Nanobody substitutions against BolA-like protein 3

Target, BolA-like protein 3: TYIFFNVFCNPIELTRNVSTQTEGEVRIAKVLKEKFPLASSLKVVDISGGCGSMYEIHIESKEFKGKRTVQQHQLVNQALQEEIQAMHGLRIFTTIPRN

Starting nanobody, numbered sequentially along the chain: EVQLVESGGGLVQPGGSLRLSCAASGRTDNTDAMAWFRQAPGQEREFVAGINLIDGNTLYADSVRGRFTNSRDNSKNTLYLQMNSLRAEDTAVYYCAASRFYFIRGADNPQGYDYWGQGTLVTVSS

A model of the two together, with the target as the first chain:
Amino acid sequence: TYIFFNVFCNPIELTRNVSTQTEGEVRIAKVLKEKFPLASSLKVVDISGGCGSMYEIHIESKEFKGKRTVQQHQLVNQALQEEIQAMHGLRIFTTIPRN
Amino acid sequence: EVQLVESGGGLVQPGGSLRLSCAASGRTDNTDAMAWFRQAPGQEREFVAGINLIDGNTLYADSVRGRFTNSRDNSKNTLYLQMNSLRAEDTAVYYCAASRFYFIRGADNPQGYDYWGQGTLVTVSS
Repeated sequence: TYIFFNVFCNPIELTRNVSTQTEGEVRIAKVLKEKFPLASSLKVVDISGGCGSMYEIHIESKEFKGKRTVQQHQLVNQALQEEIQAMHGLRIFTTIPRN
Repeated sequence: EVQLVESGGGLVQPGGSLRLSCAASGRTDNTDAMAWFRQAPGQEREFVAGINLIDGNTLYADSVRGRFTNSRDNSKNTLYLQMNSLRAEDTAVYYCAASRFYFIRGADNPQGYDYWGQGTLVTVSS
């Protein structure tokens, strides 16, 4: 599976406290907050076991209103244009806030 | 969930052409990549062609480059594989696959795909 692309770097190895965000997760979240200042929710998860190769992103923002999902995903990719180059894959979940 | 249905397989003579279709239905708005794989009897499943739906970038296996073309109909969530100059070694069951990932690397790895069709048989024979 894609989770195993870069071998286990993380909880199976029992090496480190994984309750804290990785440096990559923090860096990506910072970029997304800067590019989507109206985001009401943002979650970035390294799903490669901490190796920084595969990420899952959940972002909720009014800035996605009026756009189809593929366009919303394009906006996220464009915001992460530099960061993506170090990744193998990225899984994006976008939502538009209600109420 | 995403359902994928392939069609267009059949019997064709060497040098001939065939066009496969993969109709995607269900929650297709979260699908960022699609691909064709194929499997001949006694062989492992082999990557044929892939496309990133966000940016339209395509990737082809060396064995089909120049002969096969991936394309899509944006309005119908349908992926096409135009197969020209068919050879006996192209005989296989062709599978459509879809993934929630946008791939920078590893688009040719079947383990990266979340949804699979049931396949359509292509036979290239005199």

All structures, and every verdict on whether binding rose, fell or held, were computed rather than measured.

Mutant 1 carried R105K and G112L in CDR3, and the model suggested tighter binding than for the starting design. K105 gave up arginine's hydrogen bond to the target's M87 backbone but kept the backbone pairing and packing with H88. L112 only grazed the target's M54, so the contacts did not readily explain the gain. Both substitutions entered the baseline.

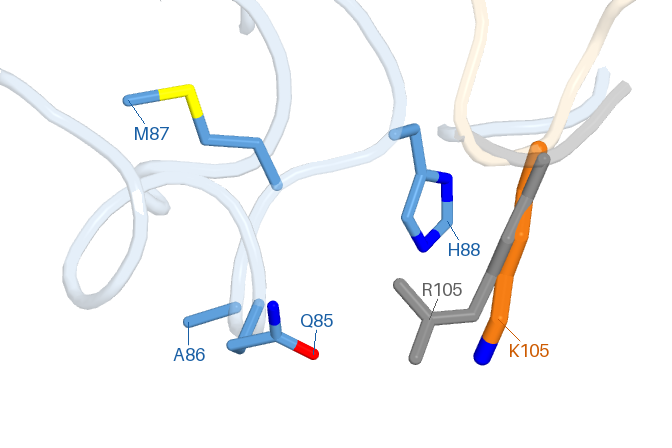
R105K beside target Q85, M87 and H88, with the old side chain gray, the new one orange and target residues blue. Only one of the repeated predictions is pictured each time, with dashes for its possible hydrogen bonds; the text goes by what most predictions agree on, which may be fewer bonds.

With F101L and Y102H in CDR3, predicted affinity fell sharply. F101 had rested against the target's I47, M54, L90 and R91, whereas leucine reached only M54 and L90. H102 found a hydrogen bond to the target's I92 backbone, but the pose shifted and the binder's I104 lost its backbone pairing with target H88. The baseline stayed.

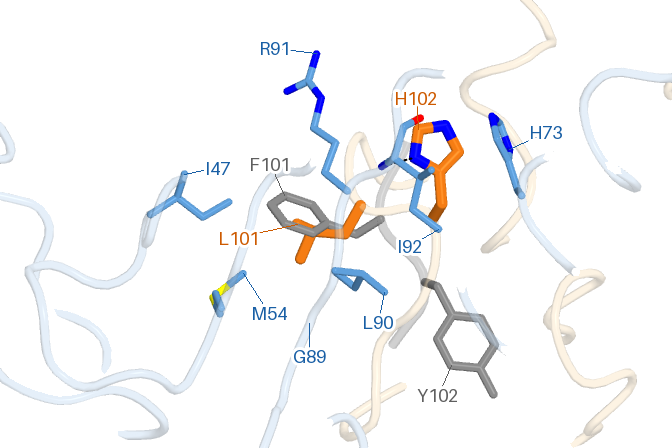
F101L and Y102H with target I47, M54, H73, L90, R91 and I92.

L53Y in CDR2 and F101I left the nanobody binding about as well as the baseline, by prediction. Y53 merely brushed the target's V70 and Q74. I101 traded target I47 and L90 for F4, while the binder's L112 picked up target F4 and F8. New hydrophobic packing may have offset the old, suggesting that a ring at 101 was not indispensable. Neither substitution was kept.

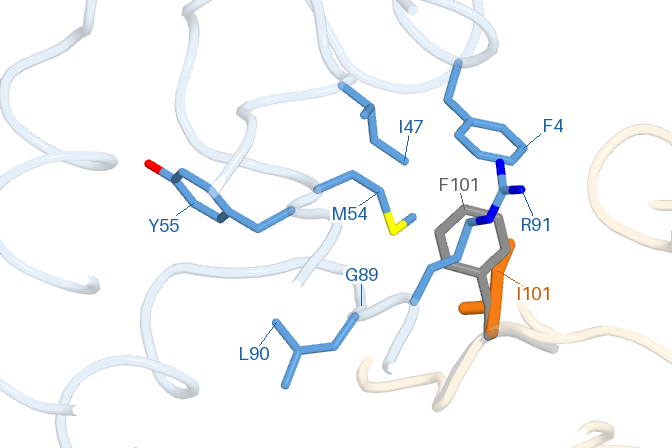
F101I with target F4, I47, M54, L90 and R91.

For F101Y with F103N, modeling indicated far weaker binding than the baseline's. No reliable pose emerged. Tyrosine added a hydroxyl where F101 had occupied a largely nonpolar patch, and asparagine replaced a CDR3 ring that had lightly touched the target's H88 and G89. Either could have been responsible.

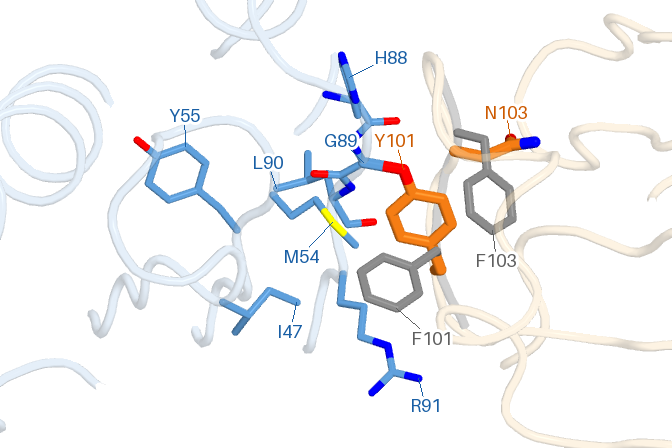
F101Y and F103N with target I47, M54, H88, G89, L90 and R91.

As a result of D32S in CDR1 and Y102A, much of the computed affinity was lost. D32 had hydrogen-bonded to and packed against the helical target residue H73, but serine held no stable contact. A102 kept the backbone bond to the target's L90 while losing the packing there, which suggested that backbone pairing alone was not enough.

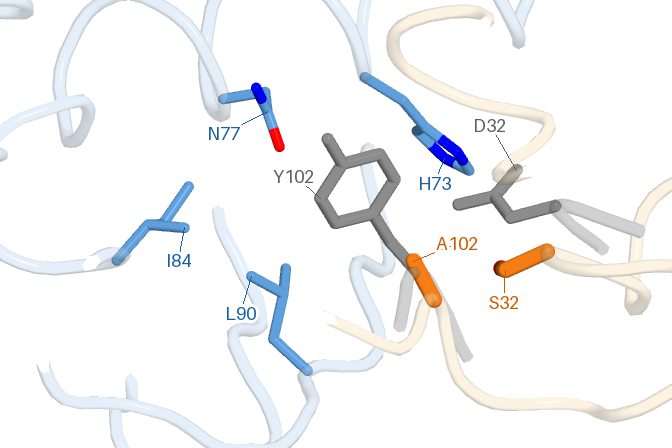
Y102A and D32S with target H73, N77, I84 and L90.

F101Y paired with K105S was predicted to make the nanobody a much poorer binder. The complex could not be placed with confidence. Serine removed the long side chain that had lain against the target's H88. F101Y was shared with mutant 4, casting suspicion on the hydroxyl, although it was never tested alone.

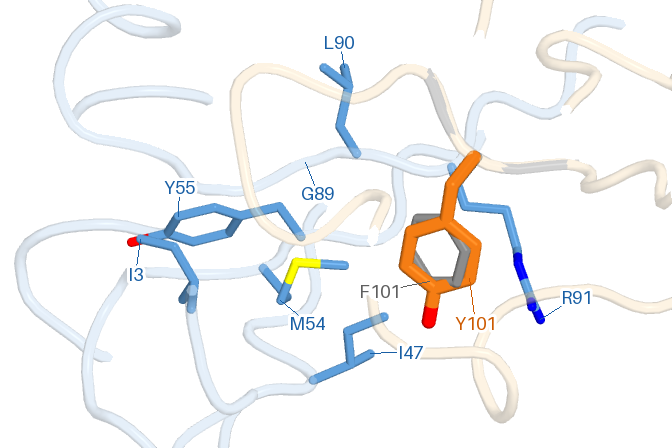
F101Y with target I47, M54, L90 and R91.

The model suggested that F101D and F103S, versus the baseline, greatly loosened binding. Again there was no dependable pose. Both aromatic rings were gone, and burying a carboxylate near the target's I47, M54 and L90 would probably have been costly, even with R91 nearby.

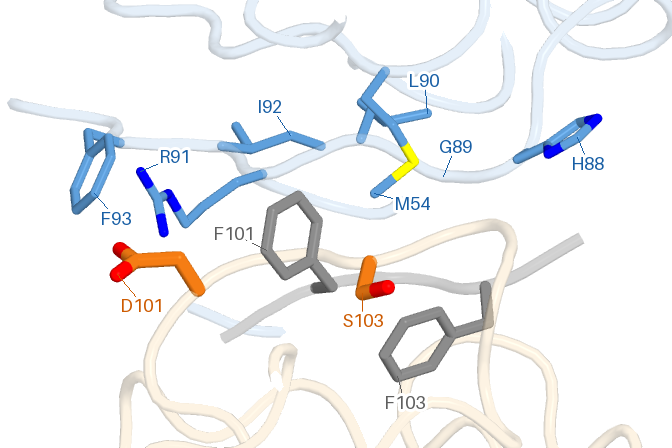
F101D and F103S, overlaid on the baseline pose, with target M54, H88, G89, L90 and R91.

Following D32S and D108E, predicted affinity declined. Position 108 in CDR3 had no lasting target contact with either residue, while S32 lost the hydrogen bond to the target's H73 and only skimmed it. That pointed to the aspartate's reach or charge as useful. The steeper fall of mutant 5 implied an additional cost from Y102A.

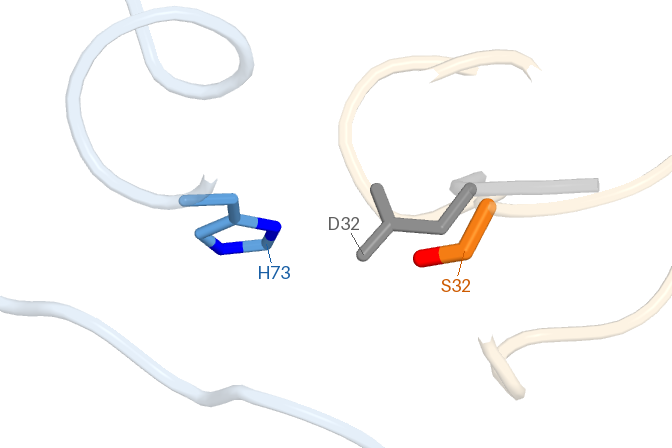
D32S with target H73.

D29T in CDR1 and I54N in CDR2 made the nanobody bind far worse in the prediction. No trustworthy pose was found. D29 had been only in slight contact with the target's T69, but I54 had covered V70, H73 and Q74 on the target helix. Putting a polar amide on that packing surface seemed the likelier cause.

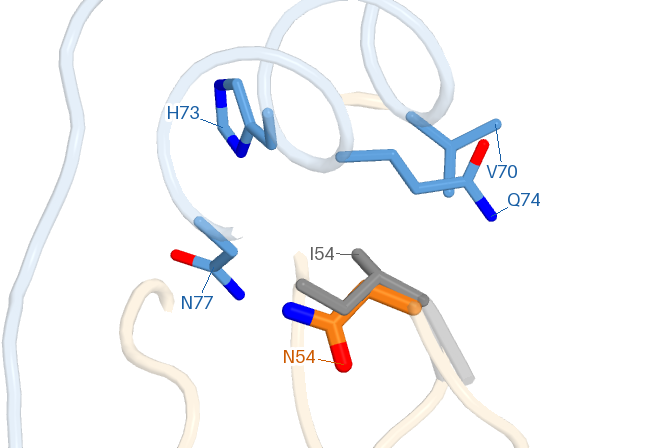
I54N, overlaid on the baseline pose, with target V70, H73, Q74 and N77.

For I104S and G106A in CDR3, the modeled complex indicated tighter binding. Serine surrendered isoleucine's packing on the target's I84 and M87 but kept the backbone bond and packing with H88. A106 lightly touched target I3, V7 and H88. A small polar residue may have fitted this target loop better, or alanine may have stiffened CDR3; the contacts did not settle it. Both joined the baseline.

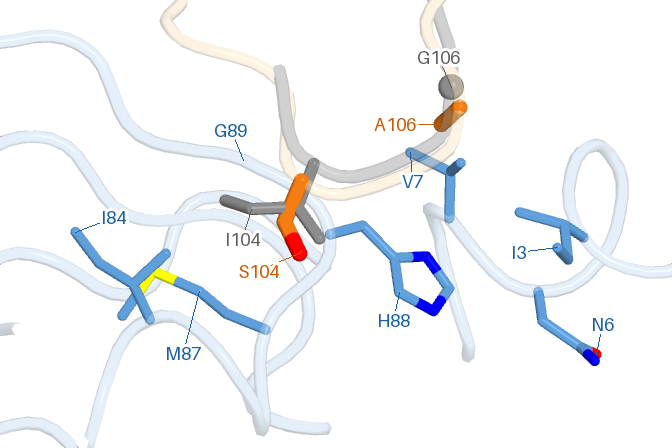
I104S and G106A with target I3, V7, I84, M87 and H88.

With I54L and R100E, computed affinity rose. L54 let go of the target's V70 but kept H73, Q74 and N77, along with the backbone hydrogen bond to Q74. In CDR3, R100 had packed against target F93, whereas E100 lay against R91. Placing a negative charge beside that arginine plausibly helped, although no salt bridge was seen and leucine may have contributed. Both were carried forward.

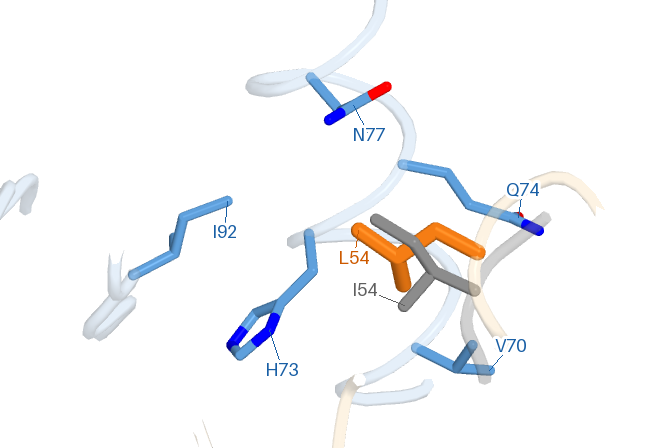
I54L with target V70, H73, Q74 and N77.

N30Y in CDR1 and K105H were predicted to leave the nanobody binding much less well. Y30 gained packing on the target's T69. H105 still lay against target H88 but no longer made the backbone hydrogen bond to it, and that lost link may have outweighed the new contact.

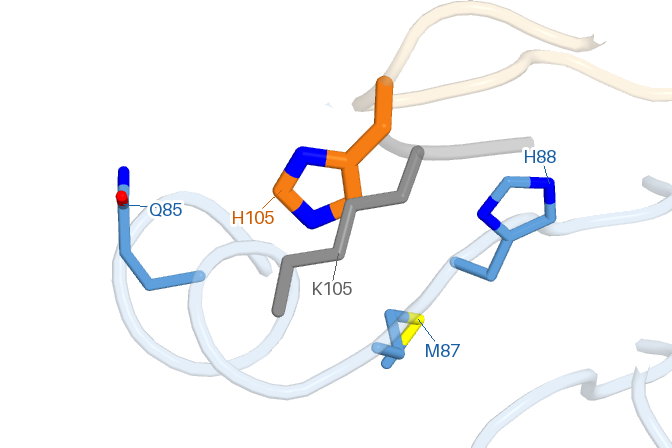
K105H with target Q85, M87 and H88.

Modeling suggested that N30L and S104K weakened binding considerably. L30 made no persistent contact. In the current baseline, S104 hydrogen-bonded to the backbone of the target's I84 and M87. Lysine bonded to Q85 and M87 instead, and the binder's neighboring K105 lost both its packing and its backbone bond with target H88. The longer side chain may have displaced this stretch of CDR3.

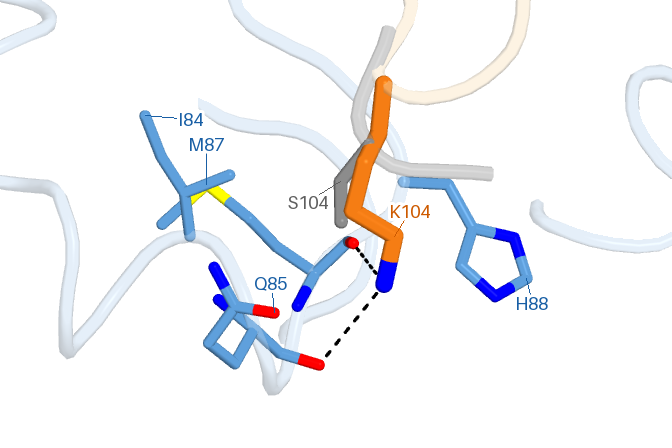
S104K with target I84, Q85, M87 and H88.

As a result of L54F and L112F, predicted affinity dropped. The binder's F54 exchanged target H73 for V70, while F112 added target V7 to its contact with M54. The extra aromatic bulk brought no net benefit, perhaps because the ring at 54 fitted the helix less well than leucine.

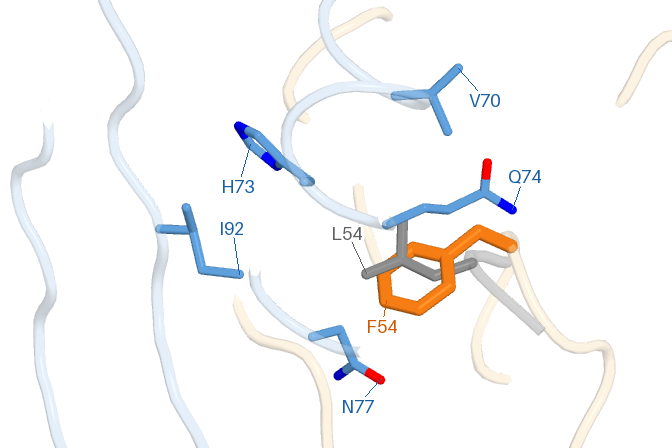
L54F with target V70, H73, Q74 and N77.

Y102F with K105M made for a far weaker binder, according to the model. F102 retained tyrosine's packing on the target's N77 and I84 and added L90 and I92. M105, like H105, lost the backbone bond to target H88. That recurring loss implicated position 105, though the missing tyrosine hydroxyl could also have mattered.

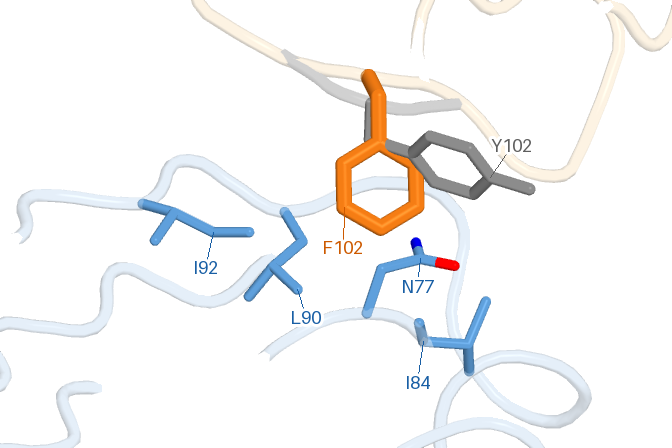
Y102F with target N77, I84, L90 and I92.

For L54Y and L112E, the modeled complex suggested much looser binding than the baseline's. Y54 gained packing on the target's V70 and a hydrogen bond to N77. E112 traded packing on target M54 for a hydrogen bond to H88. These added contacts did not explain the result. Possibly the new polar groups cost more to remove from water than their bonds returned.

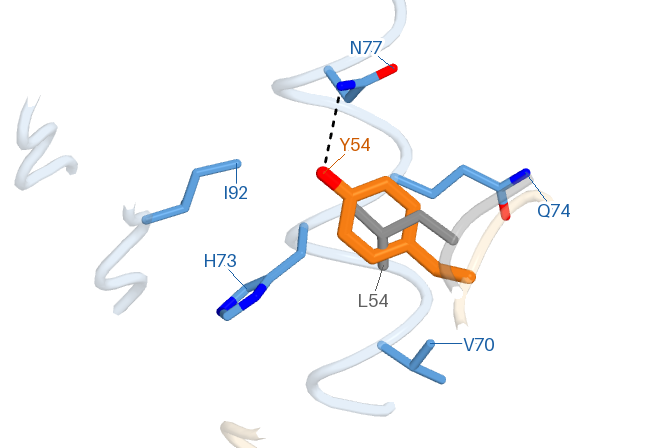
L54Y with target V70, H73, Q74 and N77.

With Y102G and L112E, computed affinity fell steeply. The model gave no credible pose. Glycine removed the ring that had spanned the target's N77 and I84 and probably loosened the backbone that paired with L90. Glutamate again replaced the leucine beside target M54, so the causes could not be separated.

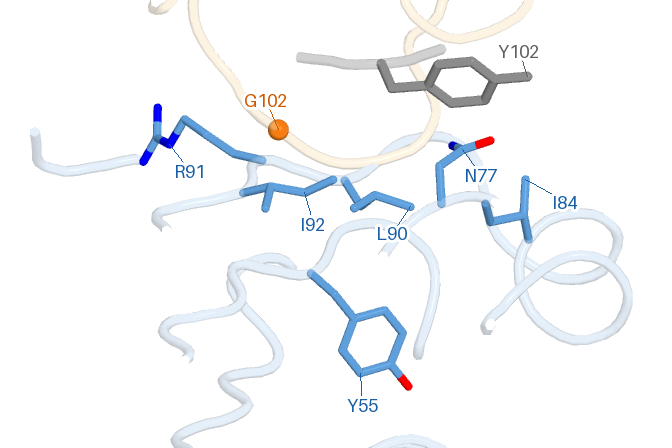
Y102G, overlaid on the baseline pose, with target N77, I84, L90 and I92.

F101M and S104L were predicted to make the nanobody bind far more weakly. M101 kept the target's M54, L90 and R91 and gained G89, but missed I47. L104 kept the backbone pairing with target H88 yet could not make serine's hydrogen bonds to I84 and M87. The binder's L54 also slipped off target N77. Both a less snug fit at 101 and the lost serine bonds were plausible causes.

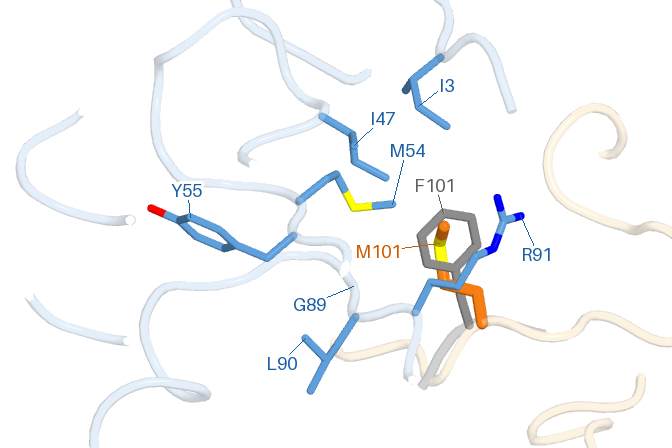
F101M with target I47, M54, G89, L90 and R91.

The model suggested that L54P and F101N greatly weakened binding. Proline, lacking a backbone NH, lost the hydrogen bond to the target's Q74, as well as the packing on N77. N101 touched only target M54, and the binder's D29 came away from target T69. Both hydrophobic anchors appeared to have been undermined.

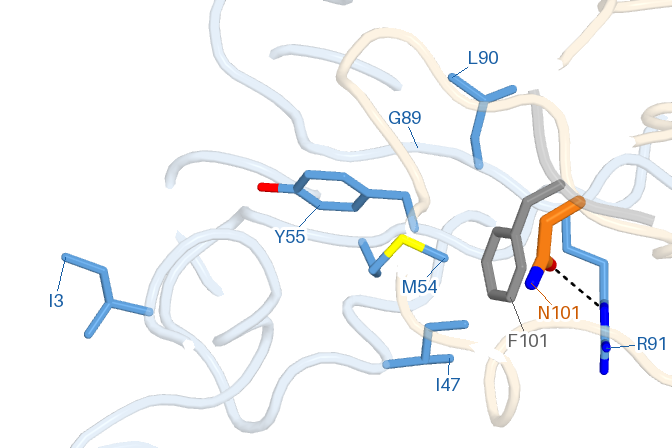
F101N with target I47, M54, L90 and R91.

The best design overall was mutant 11, carrying I54L, R100E, I104S, R105K, G106A and L112 in place of glycine (G112L). It was predicted to bind far better than the starting nanobody, and its interface was modeled with confidence.

Final nanobody: EVQLVESGGGLVQPGGSLRLSCAASGRTDNTDAMAWFRQAPGQEREFVAGINLLDGNTLYADSVRGRFTNSRDNSKNTLYLQMNSLRAEDTAVYYCAASEFYFSKAADNPQLYDYWGQGTLVTVSS

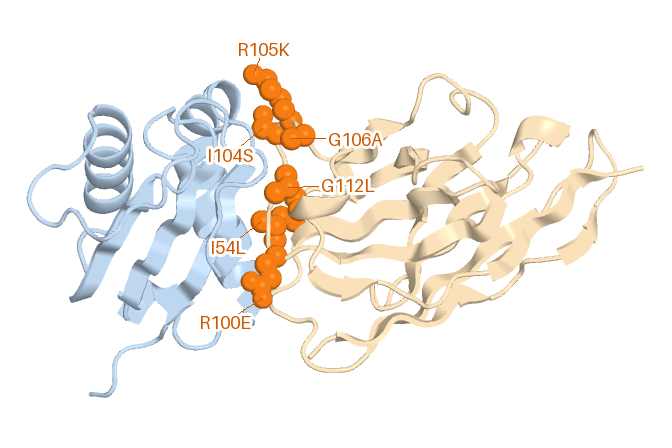
The whole final complex, with the target pale blue, the binder pale orange and side chains that differ from the start as orange spheres.

Because substitutions came in pairs, preferences at single positions remained inferences. The predictions favored a CDR3 that paired its backbone with the target, through binder 102 to target L90 and binder 104 and 105 to target H88. They favored phenylalanine at 101 against target I47, M54, L90 and R91, with isoleucine tolerated alongside L53Y, and tyrosine at 102 over target N77 and I84. Around these, they favored glutamate at 100 beside target R91, a small hydrogen-bonding serine at 104, lysine at 105, alanine at 106 and leucine at 112 against target M54. On the target helix, they favored leucine at binder 54 across H73, Q74 and N77, and aspartate at 32 for H73, with the binder's D29 bonded to T69.

The predictions disfavored polar or charged residues at 101, loss of the ring at 102, long side chains at 104, glutamate at 112, and aromatic, polar or proline residues at 54. Additional contacts elsewhere did not rescue any mutant that gave up a backbone bond to the target's H88.